Target: flavodoxin from Lactobacillales.

Target sequence: MIKKVFGALSVIVVLSGCQMNNQNEESTIESSATTSESDNFGRGAISDGKDTNANEVPTKKLSNSAKSIVIYFSRSGHTEELAKEISETTNSDILELQVKDPYPSNYEETVDRATYERENELYPELSTDIPDLTQYQTVILGHPIWAMTLANPMVTFIQKYEEELEGKVITSFSTNAGYGSGNTFERLSELLPQSKIEEVYTVEDRNAEKDKDNLKKWLSDL

Starting nanobody, numbered sequentially along the chain: QVQLVESGGGLVQPGGSLRLSCAASGFSLRYYIANWYRQVPGQGLEWVTSIFLEGGTQYADSVKGRFTVSRDNPKSTVSLQMNSLKPEDTGVYYCMAQAEDDSDRRHWGQGTQVTVSS

Predicted starting complex, target first:
Amino acid sequence: MIKKVFGALSVIVVLSGCQMNNQNEESTIESSATTSESDNFGRGAISDGKDTNANEVPTKKLSNSAKSIVIYFSRSGHTEELAKEISETTNSDILELQVKDPYPSNYEETVDRATYERENELYPELSTDIPDLTQYQTVILGHPIWAMTLANPMVTFIQKYEEELEGKVITSFSTNAGYGSGNTFERLSELLPQSKIEEVYTVEDRNAEKDKDNLKKWLSDL
Amino acid sequence: QVQLVESGGGLVQPGGSLRLSCAASGFSLRYYIANWYRQVPGQGLEWVTSIFLEGGTQYADSVKGRFTVSRDNPKSTVSLQMNSLKPEDTGVYYCMAQAEDDSDRRHWGQGTQVTVSS
């Protein structure tokens, strides 16, 4: 059962949107969606059904005591799996970025949109409620590698919260398709000139389980 | 129907040249990292070169300076110019297109034979 449920054609009026707790039963067909049901749950991208987290709500685990936080964007779930492992290993809070207008499930459409965004510096708006960052000394940013650089939603986060990130230790991890981290370190340094940027970690998405010794080395220096 | 088709293989003497081509149909190659791999007899599949969406390239050490990869996005093709060929370059050459953020989203061609022999 999937959720949900989204039901198919589903219910209520409107309407559009599951915003209004469309999980309430009494619905008429007011969905304006003309495509298959989406279970993105406010994530950064609409799942094509093959993602490891297609049926999960966005990750959020915040405390009043952690000194570090993992803030990440994930399209296919690979970055999310690594983010959860890093959060557990470092005892960090963890927060998944949500994109207000999620990327489409079709890969080629996503590449077209992401390219337009980068070329025009029109990075996507986030819908995530970012907590007060003063609690944290270290912010660990996670994303897939896009175009051999940071993924676009991460650029939005960094640009919007640049002042809140000043003075903190910043590092990043990424999942890549076998070609490395691109210019991620340099790009982070350009976007956060007043922050201490530590060495970045990257791993090929399908080899993350085999790379744990390198992950532990990287984490030991945080 | 999504398909990659390689061409341009053949028999060539050591020191000679060949140009391989890989054409995509049913999808546009411009959205993918394009790769060449080769299956050398008695060895596993070996990465040869990659070309990224915006034109950057990477090469295996064994082919640097002799092979050049290029892409023609309007024609949805990628090419491999192979110069100064050696018997060790003999094998079946495969084109592979891969999404830049998901190594599980890839398309393979069926291969073209290159034989370097006197």

All structures and changes in binding described here are computed predictions, not laboratory measurements.

Is the interaction with the target likely to be reinforced by isoleucine in place of Asp102, in the binder's CDR3?

Result: No, it is predicted to be severely undermined. Asp102 lies near the target's Asp205, so the edit removes a possible repulsion, but the variant cannot be placed on the target with confidence. The contacts therefore offer no explanation, and the starting design remains the parent.

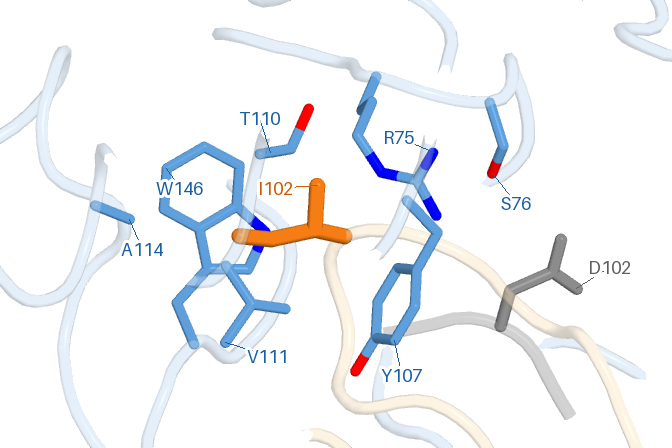
Isoleucine (orange) in place of Asp102 (gray), overlaid on the parent's pose, with target residues in blue, including Arg75, Tyr107 and Trp146. The close-ups each come from a single predicted structure, whose polar contacts are dashed; some don't hold up in repeat predictions, and the text doesn't count them.

Is methionine in place of Asp101, in CDR3, beneficial, detrimental or neutral?

Result: Beneficial, by prediction. The aspartate forms a salt bridge with target Arg75 and both touches and hydrogen-bonds to Trp146. Methionine nestles against the target's Tyr107, Thr110, Val111 and Trp146, while binder Asp102 takes over the salt bridge. A flexible nonpolar side chain probably suits this largely hydrophobic patch better than a charge. This variant becomes the parent.

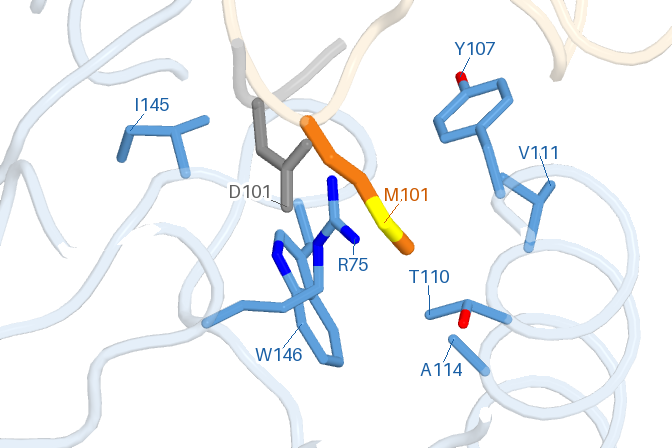
Methionine in place of Asp101, with target Arg75, Tyr107, Thr110, Val111 and Trp146.

Would leucine in place of Asn35, in CDR1, make the nanobody bind any differently from the parent?

Result: Yes, it is expected to bind more weakly. Asn35 rests against target Tyr179 and hydrogen-bonds to it. Leucine is similar in size but lacks a polar group, and it keeps no lasting contact with the target. The pose shifts, and binder Ser50 also loses touch with Tyr179.

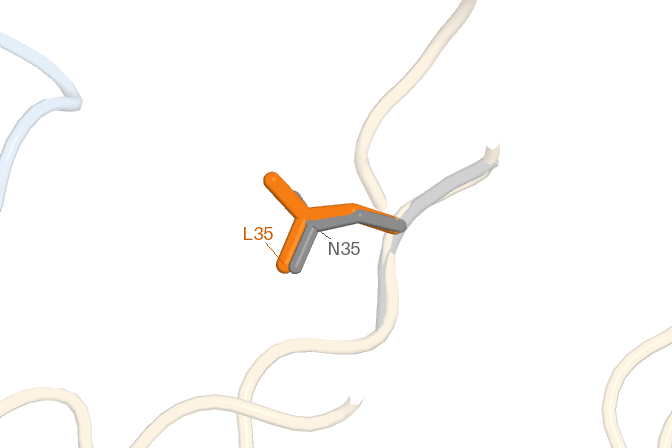
Leucine in place of Asn35, with no target residue near enough to be drawn.

Is the interaction likely to be reinforced by glutamine in place of the binder's Asn35?

Result: No, the prediction is that it is undermined. Glutamine keeps both the hydrogen bond and the packing with target Tyr179, but the binder moves: its Ser50 leaves Tyr179, and its Ser103 loses hydrogen bonds to target Arg206. The longer side chain may preserve its own bond at the expense of the fit elsewhere.

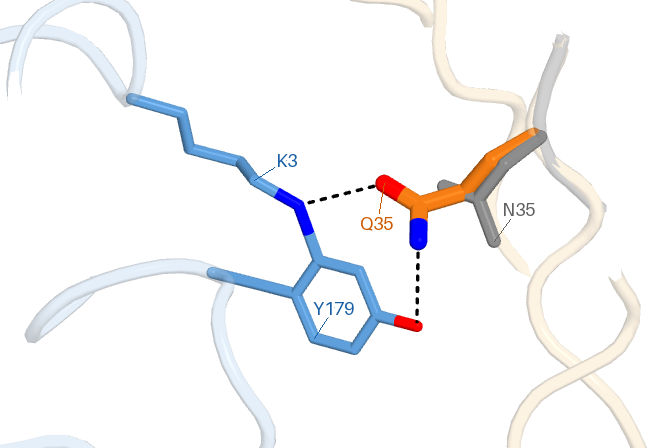
Glutamine in place of Asn35, with target Lys3 and Tyr179.

Which label fits methionine in place of Ile33, in CDR1: beneficial, detrimental or neutral?

Result: Detrimental, as modelled. Either side chain lies against target Tyr179, but with methionine the binder's Asn35 and Ser50 lose their hold on that tyrosine. A new hydrogen bond to it from the backbone of binder Glu100 apparently does not compensate.

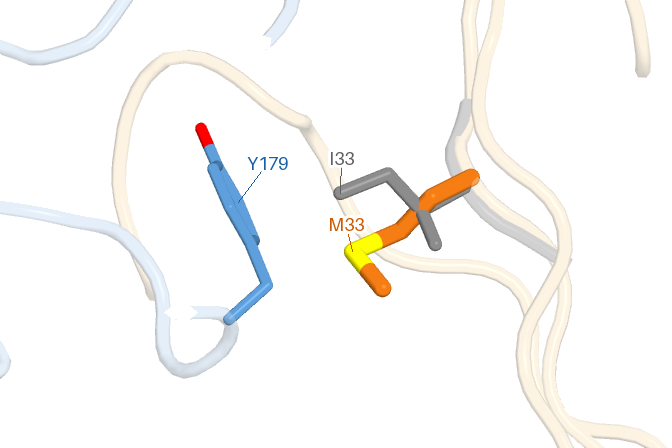
Methionine in place of Ile33, with target Tyr179.

Would binding differ from the parent's with isoleucine in place of Phe52 in CDR2, plus valine in place of Met101 and histidine in place of Arg105 in CDR3?

Result: Yes, predicted binding is far weaker. Ile52 still meets target Met148 but no longer reaches Tyr179. Val101 keeps the target's Tyr107 and Trp146 but gives up Thr110 and Val111. His105 trades a salt bridge with target Asp48 and contact with Tyr107 for contact with Ser36. The shorter side chains seem to cover less of the site, though no single edit can be blamed.

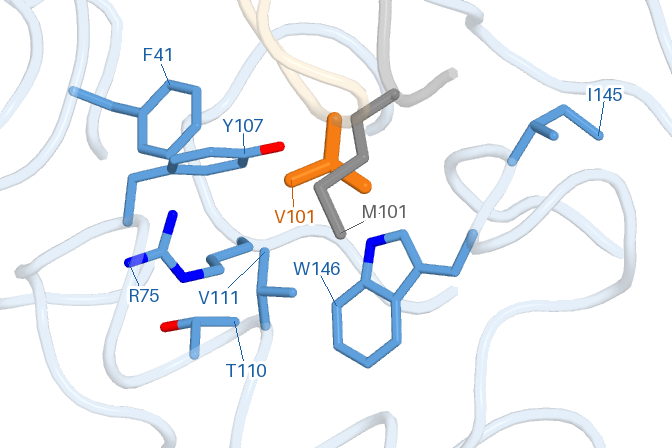
Valine in place of Met101, with target Tyr107, Thr110, Val111 and Trp146.

Is phenylalanine in place of Ile33, in CDR1, likely to reinforce the interaction?

Result: No, it is predicted to undermine it. The ring contacts target Tyr179, as isoleucine does, but binder Asn35 and Ser50 come away from that residue, just as with methionine. Binder Asp102 gains contacts with target Arg75. Both results at position 33 suggest that a longer or bulkier side chain disturbs the arrangement around Tyr179.

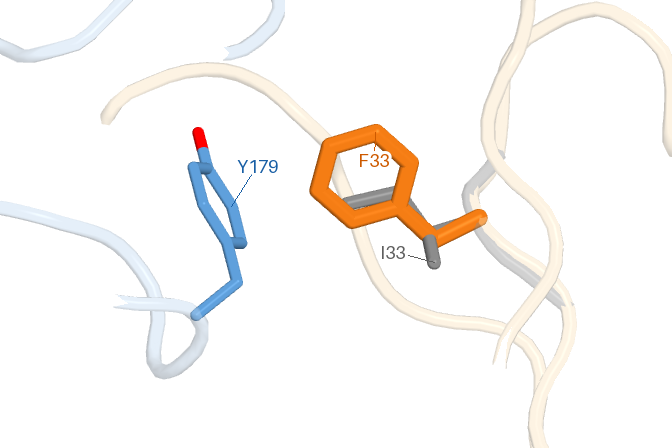
Phenylalanine in place of Ile33, with target Tyr179.

Is proline in place of Ser103, in CDR3, beneficial, detrimental or neutral?

Result: Detrimental, according to the prediction. Serine uses both its backbone and its hydroxyl to hydrogen-bond with target Asp205 and Arg206. Proline touches the target's Ala177 and Asp205 but, with neither a hydroxyl nor a backbone NH, makes none of those bonds. That loss probably outweighs gains such as a salt bridge from binder Asp104 to Arg206.

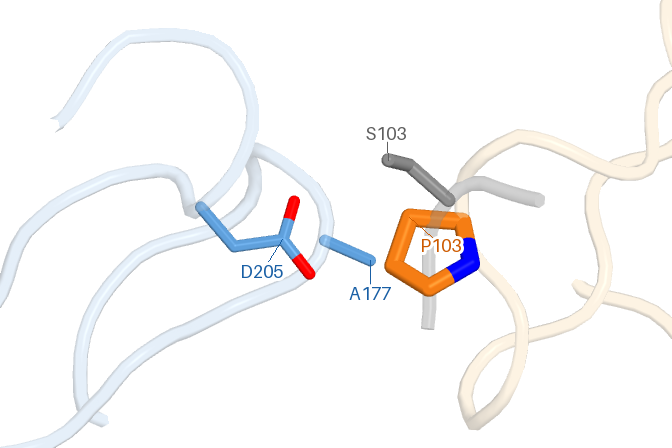
Proline in place of Ser103, with target Ala177 and Asp205.

Would tryptophan in place of Asp104, in CDR3, leave the nanobody binding any differently from the parent?

Result: No, computed binding is essentially the same. The aspartate only grazes target His78, whereas tryptophan lies against both His78 and Asp48. The added contact may be offset by the shift in pose, which costs binder Ser50 its contact with target Tyr179 and binder Ser103 a hydrogen bond to target Arg206. The edit is not kept.

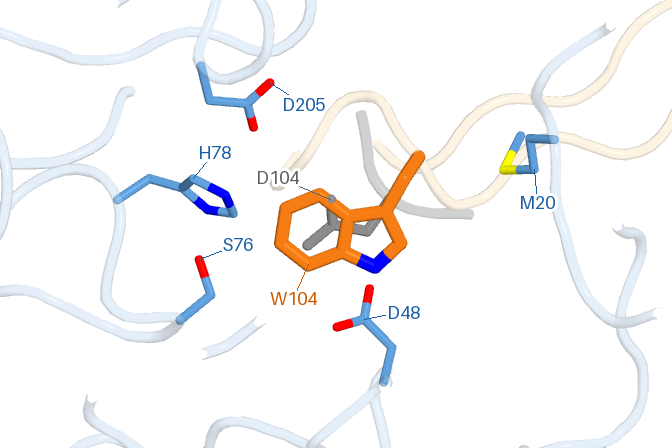
Tryptophan in place of Asp104, with target Asp48, Ser76, His78 and Asp205.

Is the interaction likely to be reinforced by tryptophan in place of Arg106, in CDR3?

Result: No, it is expected to be undermined. The arginine forms a salt bridge with target Glu204, although it also sits near the positive Arg206. Tryptophan finds no stable partner on the target, so the salt bridge appears to be worth more than relief from that repulsion.

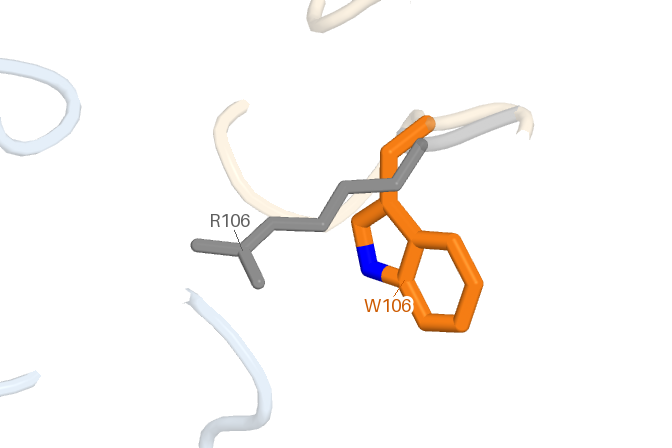
Tryptophan in place of Arg106, with no target residue near enough to be drawn.

Taken together, are valine in place of Ile33 in CDR1, and aspartate in place of both Glu100 and Met101 in CDR3, beneficial, detrimental or neutral?

Result: Detrimental, as computed. Val33 still touches target Tyr179, and Asp100 still hydrogen-bonds to target Tyr107 and Ala147. Asp101 keeps Tyr107 and adds a backbone bond to target Ala177, but loses Thr110, Val111 and Trp146. Giving up that packing is a plausible cause, given the earlier gain from methionine alone, but the other edits may contribute.

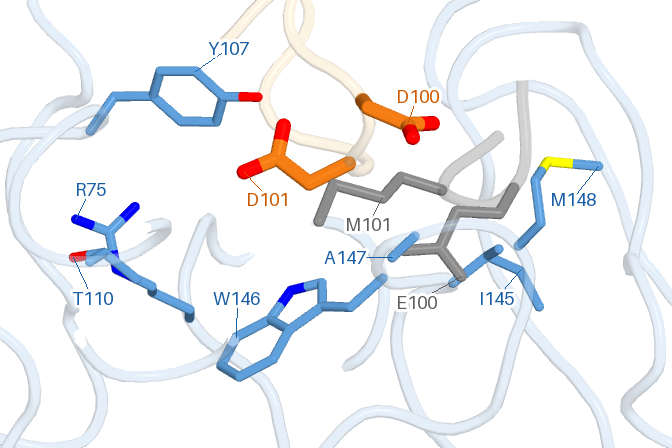
Aspartate in place of both Met101 and Glu100, with target Arg75, Tyr107, Trp146 and Ala147.

Would binding differ from the parent's with phenylalanine in place of Tyr31 in CDR1, plus aspartate in place of Glu100 and leucine in place of Arg105 in CDR3?

Result: Yes, predicted binding is stronger. Phe31 loses tyrosine's hydrogen bond to target Asp112 but still lies across Glu108, Val111 and Asp112. Asp100 keeps the bonds to target Tyr107 and Ala147 and adds contact with Trp146. Leu105 stays against Tyr107, shedding both a salt bridge with target Asp48 and a possible repulsion from Lys50. In the shifted pose, binder Tyr32 and Gln98 hydrogen-bond to target Glu108 and Tyr179, respectively. The credit cannot be divided among the edits, and all three pass into the new parent.

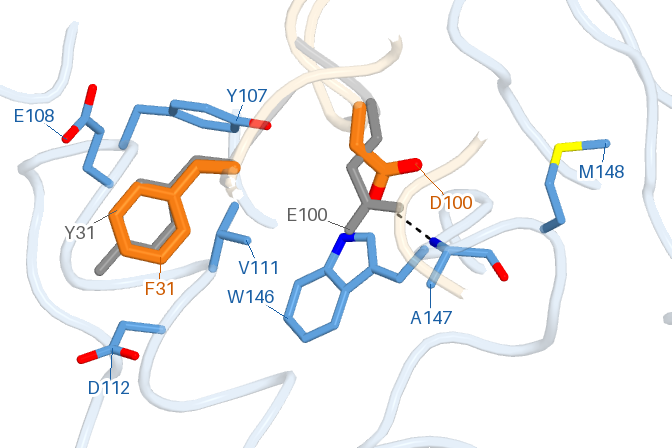
Aspartate in place of Glu100 and phenylalanine in place of Tyr31, with target Tyr107, Glu108, Val111, Asp112 and Trp146.

Is the interaction likely to be reinforced by arginine in place of Asn35 in CDR1, with tyrosine in place of Asp100 and phenylalanine in place of Asp104 in CDR3?

Result: No, the modelled interaction is greatly undermined. Arg35 loses the hydrogen bond to target Tyr179 and only brushes Ala177. Tyr100 gains packing and a backbone bond to Tyr179, but drops the bond to target Ala147. Phe104 exchanges a salt bridge with target Arg206 for contact with His78, Asp205 and Arg206. As a group, these bulky residues seem a poor substitute for the polar links they displace.

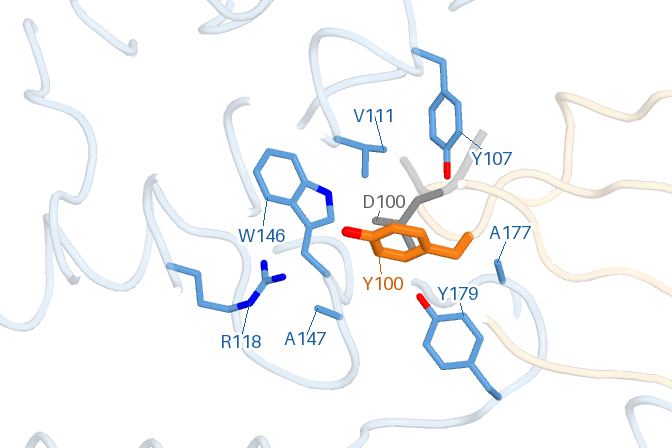
Tyrosine in place of Asp100, with target Tyr107, Val111, Trp146, Ala147 and Tyr179.

Which label fits valine in place of Phe31 in CDR1, methionine in place of Ser50 in CDR2 and tyrosine in place of Asp100 in CDR3: beneficial, detrimental or neutral?

Result: Strongly detrimental, by prediction. Val31 leans on target Tyr107 but no longer reaches Asp112, and Met50 presses on target Tyr179, which serine hardly meets. Tyr100 loses the contact with target Trp146 and the hydrogen bond to Ala147. The binder adopts a different pose altogether, so these local changes may tell only part of the story.

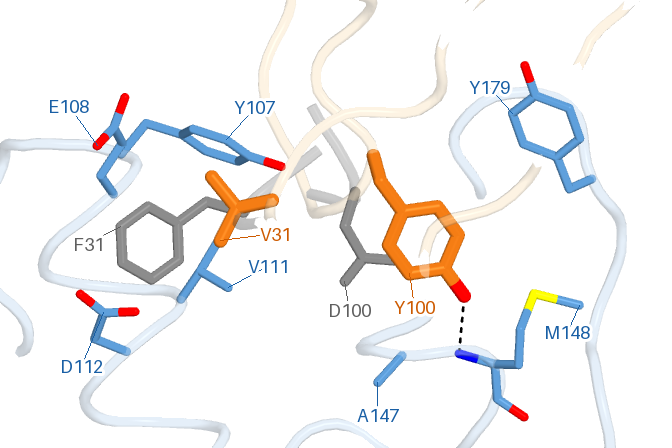
Tyrosine in place of Asp100 and valine in place of Phe31, with target Tyr107, Glu108, Val111, Asp112 and Ala147.

Would lysine in place of Phe31, in CDR1, make the nanobody bind any differently from the parent?

Result: Yes, it is predicted to bind more weakly. Lysine keeps the backbone bond to target Tyr107 and the contacts with Glu108, Val111 and Asp112, and even adds salt bridges to both acids. The contacts alone do not explain the decline. Perhaps a flat ring covers this helix better than a flexible, charged chain.

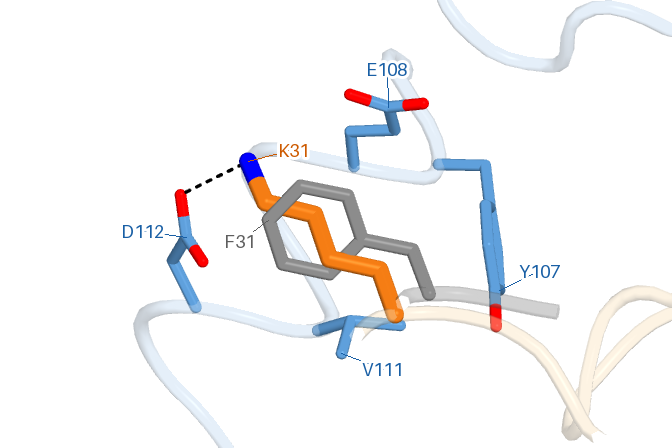
Lysine in place of Phe31, with target Tyr107, Glu108, Val111 and Asp112.

Is the interaction likely to be reinforced by tyrosine in place of Phe31 in CDR1, with aspartate in place of Met101 and proline in place of Ser103 in CDR3?

Result: No, it is expected to be badly undermined. Tyr31 regains its hydrogen bond to target Asp112. Asp101 pairs with target Arg75 and keeps Trp146, but abandons Tyr107, Thr110 and Val111, while Pro103 loses the hydrogen bonds to target Asp205. Aspartate at 101 and proline at 103 each fare worse in single-edit comparisons, so both probably contribute.

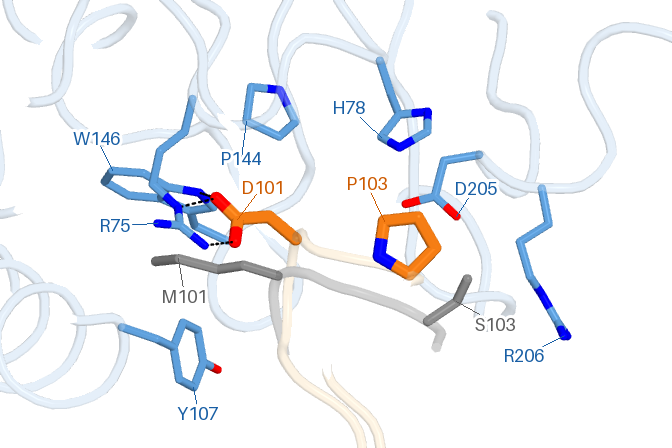
Aspartate in place of Met101 and proline in place of Ser103, with target Arg75, Trp146, Asp205 and Arg206.

Is serine in place of Asn35, in CDR1, beneficial, detrimental or neutral?

Result: Neutral, as modelled. Serine preserves the hydrogen bond to target Tyr179, and binder Ser50 comes back into contact with that ring. Set beside leucine, glutamine and arginine, this suggests that position 35 suits a side chain that is both short and polar. The parent keeps its asparagine.

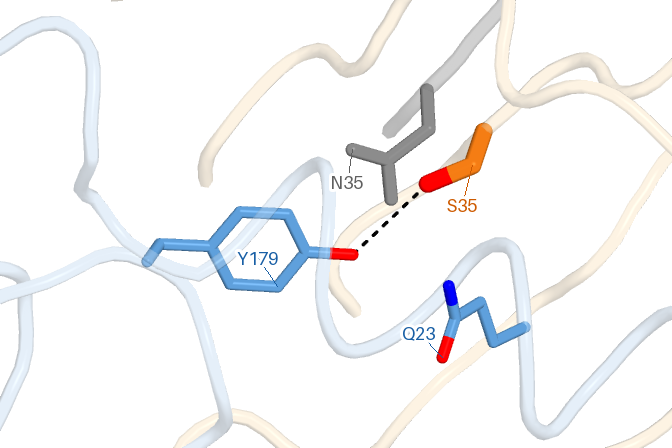
Serine in place of Asn35, with target Gln23 and Tyr179.

Would binding differ from the parent's with glutamate in place of Arg30 and methionine in place of Phe31 in CDR1, plus serine in place of Arg106 in CDR3?

Result: Yes, computed binding is weaker. Met31 retains the contacts of phenylalanine, but replacing the arginines removes salt bridges from position 30 to target Asp112 and from position 106 to target Glu204. Binder Ser103 also loses its hydrogen bonds to target Asp205. The missing polar links are a likely cause, though the edits are not separated here, and the parent stands.

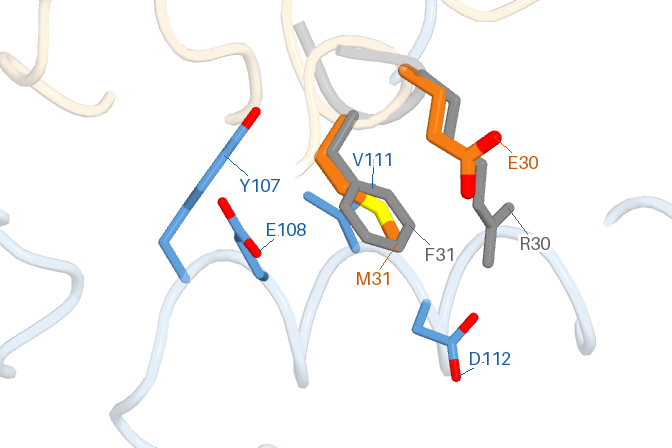
Methionine in place of Phe31 and glutamate in place of Arg30, with target Tyr107, Glu108, Val111 and Asp112.

Which design comes out best overall?

It carries phenylalanine in place of Tyr31, aspartate in place of Glu100, methionine in place of Asp101 and leucine in place of Arg105. Its predicted binding is far better than that of the starting nanobody, and its interface is modelled with confidence.

Final sequence: QVQLVESGGGLVQPGGSLRLSCAASGFSLRFYIANWYRQVPGQGLEWVTSIFLEGGTQYADSVKGRFTVSRDNPKSTVSLQMNSLKPEDTGVYYCMAQADMDSDLRHWGQGTQVTVSS

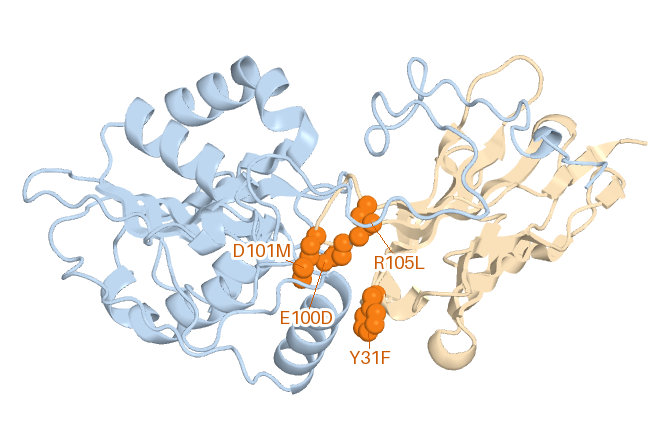
The whole final complex, with the target in pale blue, the binder in pale orange and the side chains that differ from the start as orange spheres.

What does this target want from a binder?

The predictions favor nonpolar cover for the target's Tyr107, Thr110, Val111 and Trp146. Methionine at binder position 101 is the clearest case, being the only gain traced to a single edit. Phe31, Asp100 and Leu105 are favored as a set, supplying a ring across the target's helix, a short acid that bonds to the backbone of target Ala147, and a nonpolar neighbor for Tyr107.

Around target Tyr179, the favored arrangement has isoleucine at binder position 33 and a short hydrogen-bonding residue, asparagine or serine, at 35, supported by the binder's Phe52 and Gln98. Polar links complete the interface: binder Ser103 hydrogen-bonds to target Asp205, and binder Arg30 and Arg106 pair with target Asp112 and Glu204, respectively. Binder Asp102 is strongly preferred to isoleucine, for reasons the contacts do not reveal.

On the binder, the predictions argue against lysine at 31, methionine or phenylalanine at 33, leucine or glutamine at 35, aspartate at 101, proline at 103 and tryptophan at 106. Tyrosine at 100 is also suspect, though it appears only alongside other edits. An extra salt bridge or a larger contact does not by itself improve predicted binding, so each edit is best judged by what happens across the whole interface.